User: The target is a bacterial DUF961 domain-containing protein.

Target sequence: MKMAYLFKKFDFDEFNKGKLYMVKEAKEKYKWDREKMKETDEYEGVQLILEIKQDDYEYETKDGIVTGVNLNEEFQVLIPDGKIEDYEKLVARGFEAPVPVKVEGIQNAELFESKGKKPVLKVWADDVVKTTIDQSPSVGTNF

Starting minibinder: GPEDDDAALDALPPEEHEILLRFLREYMEIRQQSAAAAGRFVREEARRHSPRVRSLILRIGAALARAGPLWKLAFERIMDMVRAAQARALRRQ

Predicted structure:
């Protein structure tokens, strides 16, 4: 079967179960000019890097059910036409406690796989917002 | 503030990063049992060290106290910051 990846979608709703995130990075993203090898002045949105800080999803493996498989893994969230000032305060800074967040208004999610490289998850969403922490016993247990 | 925290960690030699890592590991054990006991431990541990290490122990302890129910997330982040600062310091030697 050829080009089968065109017909597979990343199931973000399932991925999202049991997860808590923090914002590691927020930056403005501009469209890339391939000929000049630089960014243009055409705004694309805010690119966030989210880091998984709680992972209670029950992964079925050949050795049984495990949790925490994706702790400290990162993925990208693009907020099309987002404003950087709405996200800067969510980024963890210094010794201050990280702000737990959730992703709202999922528009698309794609897993980009390349030979010999770690897959990259990219999500397009309406927003990333503060959330309240559920007092889960697994928060921070895997350090 | 927060910008000063990374600079203060980068000013330390790797052996002082190790002091902070030992402090953090013991803090974790105590804080799981009692926030009040962890606060006392911070003050006692801080008094045992030079002014700049003492300052960092007190700042870290205050941040962990302010984090409240988020203290484990704050702890993990601070551990990563100290480890990263130590790695940078070792590369400069």
């Amino acid at each position: 079967m050829k080009m089968a990846y065109l017909f597979k979608k990343f199931d973000f709703d399932e991925f999202n179960k049991g997860k808590l995130y923090m914002v590691k990075e927020a930056k403005e993203k501009y469209k890339w000019d391939r000929e000049k090898m630089k960014e243009t002045d055409e705004y694309e949105g805010v690119q966030l890097i989210l880091e998984i800080k709680q992972d209670d999803y029950e992964y079925e493996t050949k050795d049984g059910i495990v949790t925490g498989v994706n702790l400290n893994e990162e993925f990208q969230v693009l907020i099309p036409d987002g404003k950087i000032e709405d996200y800067e305060k969510l980024v963890a800074r210094g010794f201050e406690a990280p702000v737990p967040v959730k992703v709202e208004g999922i528009q698309n999610a794609e897993l980009f796989e390349s030979k010999g490289k770690k897959p990259v998850l990219k999500v397009w969403a309406d927003d990333v917002v503060k959330t309240t922490i559920d007092q889960s016993p697994s928060v921070g247990t895997n350090f | 503030g927060p910008e000063d925290d990374d600079a203060a960690l980068d000013a330390l030699p790797p052996e002082e990063h190790e002091i902070l890592l030992r402090f953090l590991r013991e803090y974790m054990e105590i804080r799981q049992q009692s926030a009040a006991a962890a606060g006392r431990f911070v003050r006692e541990e801080a008094r045992r060290h030079s002014p700049r290490v003492r300052s960092l122990i007190l700042r870290i302890g205050a941040a962990l106290a302010r984090a409240g129910p988020l203290w484990k997330l704050a702890f993990e982040r601070i551990m990563d910051m100290v480890r990263a600062a130590q790695a940078r310091a070792l590369r400069r030697q």

Expert: Every structure and outcome here is computed, so each is a plausible prediction rather than a measurement.

User: What does the binder mutation Ala63→Val do in the first round?

Expert: It ranks far worse than the starting design, which remains the parent. Ala63, on helix 4, rests against target Phe95. The variant cannot be placed reliably, perhaps because branched valine needs more room than that spot offers.

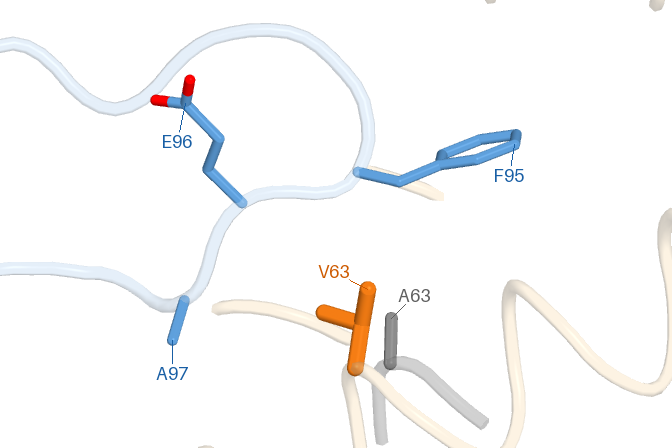
Ala63→Val, with the old side chain in gray, the new in orange, and target Phe95, Glu96 and Ala97 in blue. Only one of the repeated predictions is pictured each time, with dashes for its possible hydrogen bonds; the text counts only contacts that most of the models share.

User: What about Ile60→Arg with Arg77→Leu?

Expert: Binding becomes far less likely, by the model, and the parent stays. Ile60 on helix 4 contacts target Phe95, while Arg77 on helix 5 hydrogen-bonds to the backbone of target Ala92 and Gly94. No dependable complex emerges. Burying a charge or losing those hydrogen bonds could each be responsible.

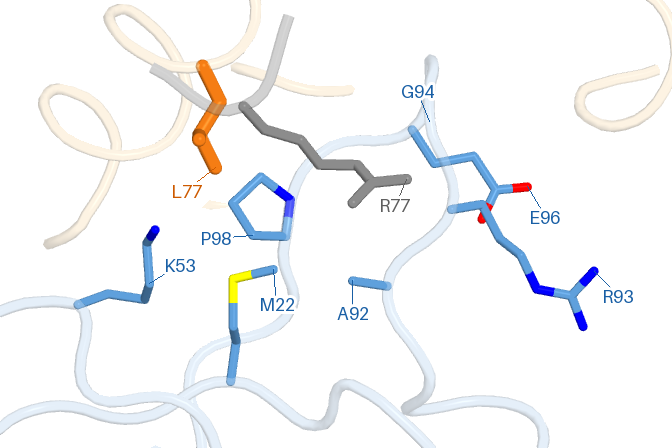
Arg77→Leu near target Ala92, Gly94 and Pro98.

User: And Met28→Leu with Asp80→Glu?

Expert: This pair ranks better and becomes the parent. Leucine on helix 2 touches target Phe143, as methionine does, and neither acid at position 80 on helix 5 makes a lasting target contact. The contacts don't explain the gain, and neither mutation can take sole credit.

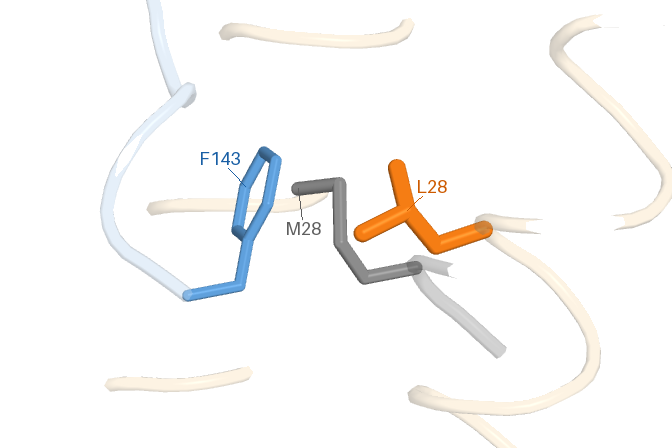
Met28→Leu beside target Phe143.

User: How does Ala63→Val fare alongside Met79→Ile?

Expert: It ranks far worse, so both are dropped. The parent's Met79, on helix 5, has no consistent target contact, and the variant has no trustworthy placement. Given the first round, valine beside target Phe95 is probably enough to account for this.

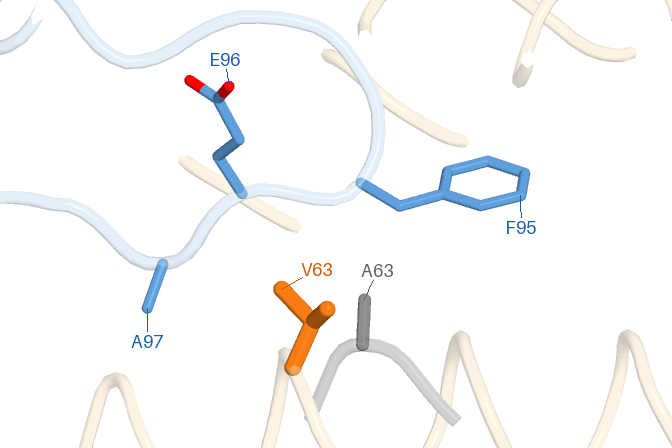
Ala63→Val with target Phe95, Glu96 and Ala97.

User: What happens with Phe75→Leu?

Expert: The ranking hardly moves, and the parent is kept. Either side chain on helix 5 lies against target Phe143, suggesting that an aromatic ring is optional here. Binder Met79 also reaches Phe143, while binder Ala74 loses target Ala97.

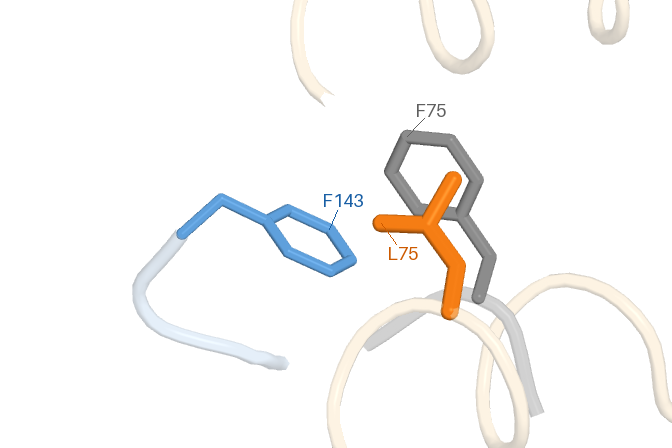
Phe75→Leu next to target Phe143.

User: And Asp5→Ile with Leu9→Met?

Expert: The model makes this variant far less likely to bind, and it is discarded. Both original helix 1 residues touch target Phe95, and Asp5 also hydrogen-bonds to its backbone. Isoleucine's side chain cannot hydrogen-bond, and methionine may fit differently, but without a reliable complex the cause stays open.

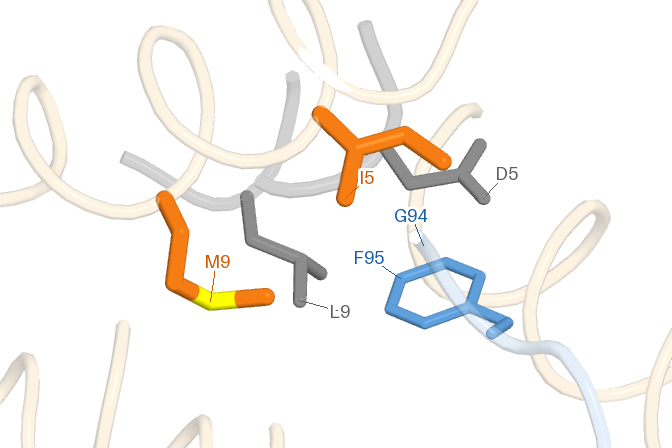
Asp5→Ile and Leu9→Met by target Gly94 and Phe95.

User: What comes of Leu70→Tyr with Ala87→Glu?

Expert: The modelled interaction gets weaker, so the parent stands. Leu70, in a binder loop, touches target Ala97, Pro100 and Ile133; tyrosine keeps the latter two but loses Ala97. Position 87 on helix 5 has no regular contact either way. The ring may suit this nonpolar patch less well, though its effect isn't isolated.

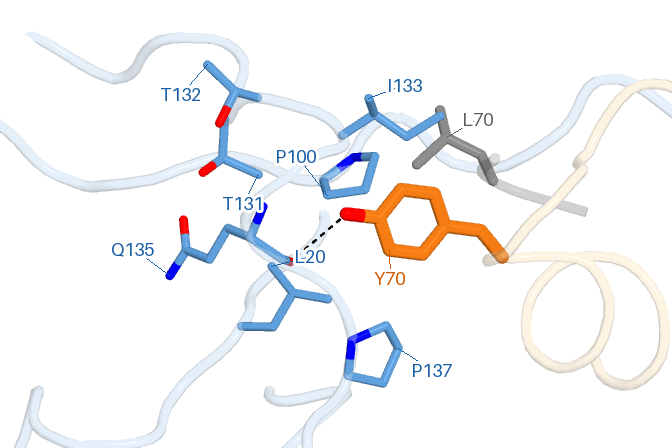
Leu70→Tyr among target Pro100, Ile133 and Pro137.

User: What does Arg77→Glu do?

Expert: It ranks far worse and is not kept. Arginine hydrogen-bonds to the backbone of target Ala92 and Gly94 and leans on Pro98. Glutamate instead sits near the like-charged target Glu51 and forms a salt bridge with target Lys53, which loses its bridge to binder Glu76. Lost backbone bonds and charge repulsion probably outweigh the new pairing.

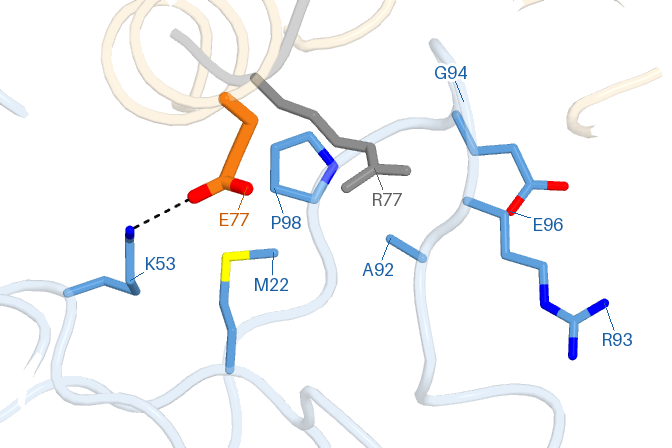
Arg77→Glu amid target Lys53, Ala92, Gly94 and Pro98.

User: And Glu76→Ser?

Expert: The modelled interaction gets stronger, making this the new parent. On helix 5, glutamate's salt bridge to target Lys53 becomes a hydrogen bond from serine. Binder Leu73, Arg77 and Glu80 gain contacts with target Pro100, Met22 and Asn72 respectively, although Arg77 loses its bond to Ala92. The shorter side chain may let the helix settle more snugly.

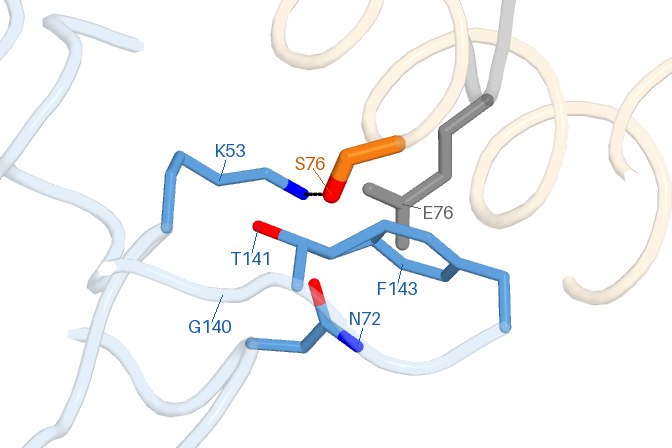
Glu76→Ser near target Lys53 and Asn72.

User: How about Leu21→Arg with Gln32→Leu?

Expert: By the model, this design is more likely to bind, and both helix 2 mutations carry forward. Arg21 just grazes target Asn142 and Phe143, whereas Leu21 has no persistent contact, nor does either residue at position 32. Binder Arg25 now meets target Phe143, and binder Phe75 reaches target Val139. A better fit around the target's C-terminal end may help, but the credit can't be divided.

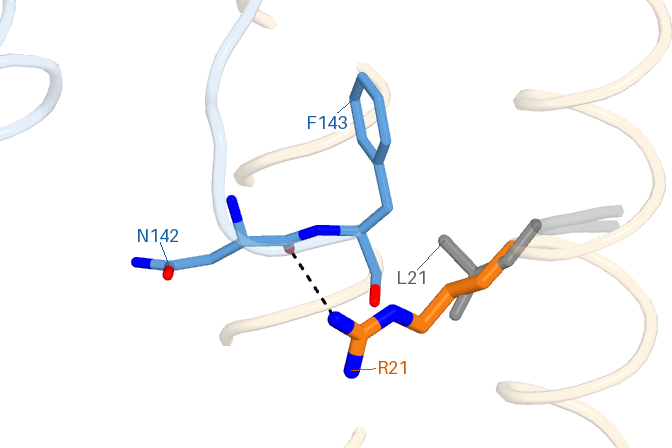
Leu21→Arg with target Asn142 and Phe143.

User: What about Arg25→Glu with Arg83→Lys?

Expert: They rank about level with the parent, which stays. Glu25 still touches target Phe143 but lacks arginine's hydrogen bond to its backbone. Lys83 on helix 5 gains a Phe143 contact that Arg83 lacks, as does binder Leu28. These gains and losses may cancel.

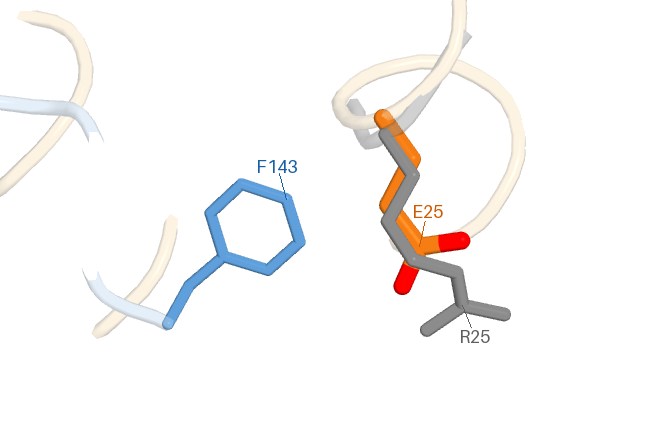
Arg25→Glu beside target Phe143.

User: And Pro2→Val with Arg77→Val?

Expert: The modelled interaction gets much weaker, and neither is retained. Val2 on helix 1 preserves proline's contacts with target Arg93 and Glu96. Val77 holds only target Met22, giving up Ala92, Pro98 and the hydrogen bond to Gly94. That makes position 77 the likelier cause.

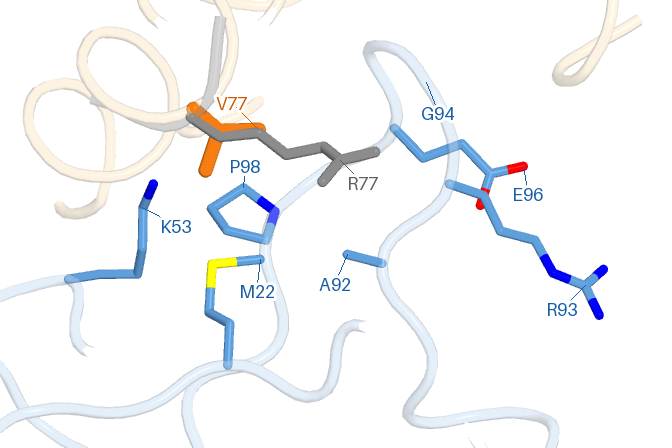
Arg77→Val among target Met22, Ala92, Gly94 and Pro98.

User: What does a round with Leu9→Tyr and Met81→Asn give?

Expert: A far worse ranking, leaving the parent in place. Leu9 and helix 5's Met81 both nestle against target Phe95, with Met81 also meeting Gly94. The model finds no convincing arrangement for the variant. Tyrosine may crowd this nonpolar cluster, while asparagine may leave it underfilled and too polar.

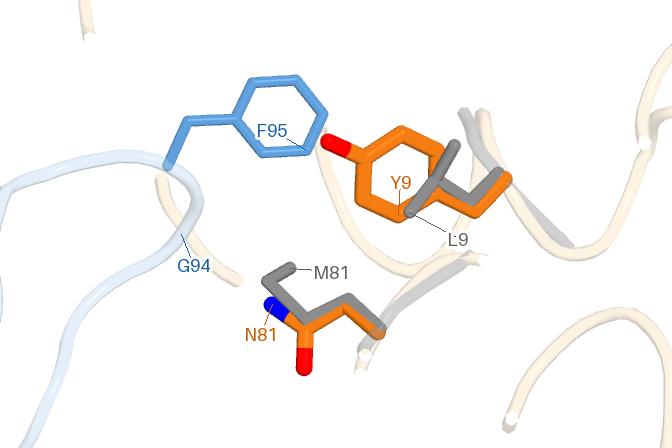
Met81→Asn and Leu9→Tyr, overlaid on the parent's pose, by target Gly94 and Phe95.

User: How do Arg77→Met and Glu80→Asp fare?

Expert: Predicted binding becomes far less likely, so the parent continues. Methionine retains arginine's contacts with target Met22, Ala92 and Pro98, but not the hydrogen bond to Gly94. Position 80 trades contact with target Asn72 for a salt bridge to Lys53. This suggests that nonpolar contact alone is insufficient at 77, although Asp80 may contribute.

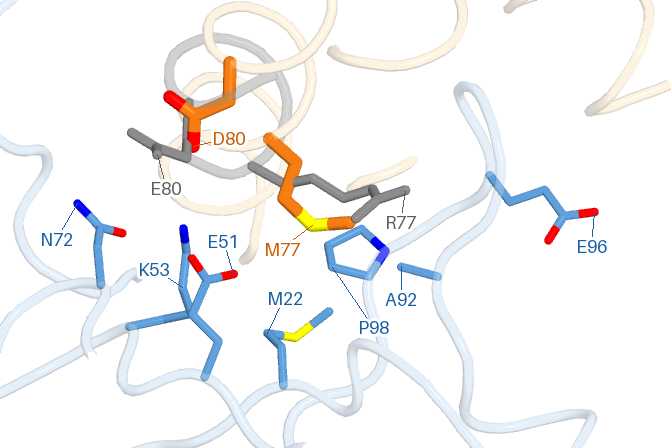
Arg77→Met and Glu80→Asp with target Met22, Lys53, Asn72 and Pro98.

User: And Leu56→Val with Met79→Ile?

Expert: The modelled interaction is essentially unchanged, and the parent is retained. On helix 4, valine only brushes target Phe95, where leucine makes fuller contact. Ile79 meets target Phe143 just as Met79 now does. A new salt bridge from binder Arg66 to target Glu96 and a hydrogen bond from binder Glu80 to target Asn72 may offset the looser fit.

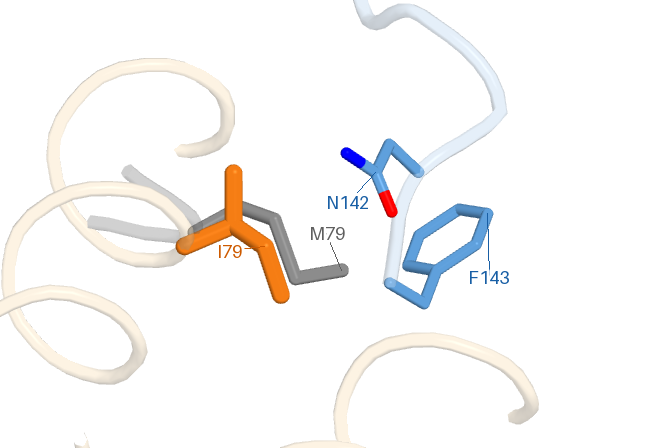
Met79→Ile near target Asn142 and Phe143.

User: What about Ala74→Ile with Met81→Ser?

Expert: This ranks far worse and is set aside. Ala74 on helix 5 sits against target Ala97, and Met81 covers target Gly94 and Phe95. The variant's position is too uncertain to read contacts from. Isoleucine could be too bulky, serine could leave a gap, or both.

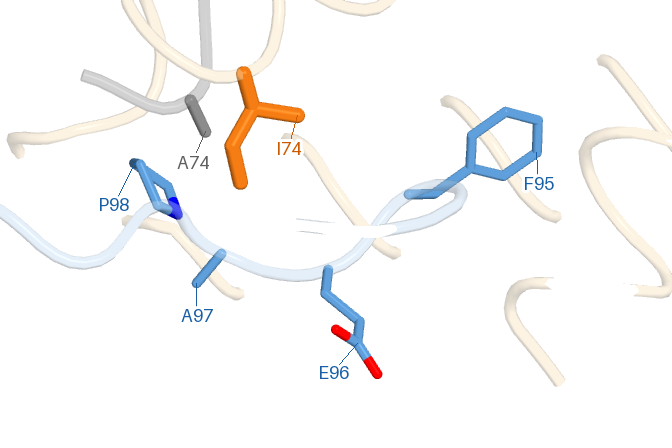
Ala74→Ile beside target Phe95, Ala97 and Pro98.

User: Which design is best overall, and what does this target want?

Expert: The parent carrying Leu21→Arg, Met28→Leu, Gln32→Leu, Glu76→Ser and Asp80→Glu ranks far better than the start, with a confidently predicted interface.

Its sequence is: GPEDDDAALDALPPEEHEILRRFLREYLEIRLQSAAAAGRFVREEARRHSPRVRSLILRIGAALARAGPLWKLAFSRIMEMVRAAQARALRRQ

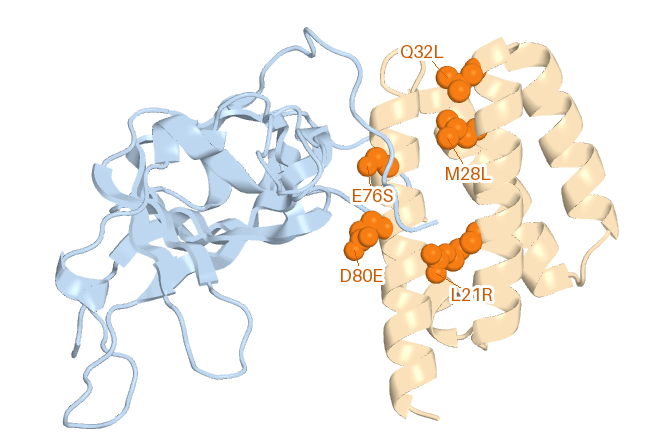
The final complex, with the target pale blue, the binder pale orange and side chains that differ from the start as orange spheres.

The predictions favor a close-fitting, largely nonpolar cradle for target Phe95, built from binder Leu9, Leu56, Ile60, Ala63, Ile78 and Met81, with Arg59 alongside and Asp5 bonding to the target backbone. Small alanine is preferred at 63, and possibly at 74. Position 56 appears to tolerate valine, but the other variants that alter this cradle all rank far worse.

They also favor arginine at binder position 77, long enough to lie along target Met22, Ala92 and Pro98 while hydrogen-bonding to Gly94. Next door, small polar Ser76 is preferred to glutamate opposite target Lys53. Binder Leu70 and Leu73 cover the nonpolar surface around target Ala97 and Pro98. The region near target Val139 and Phe143 seems more forgiving, accepting alternative hydrophobic side chains at binder positions 28, 75 and 79.

By the model, the things to avoid are crowding the Phe95 cradle, making its nonpolar members polar, and replacing Arg77 with an acidic or purely hydrophobic side chain.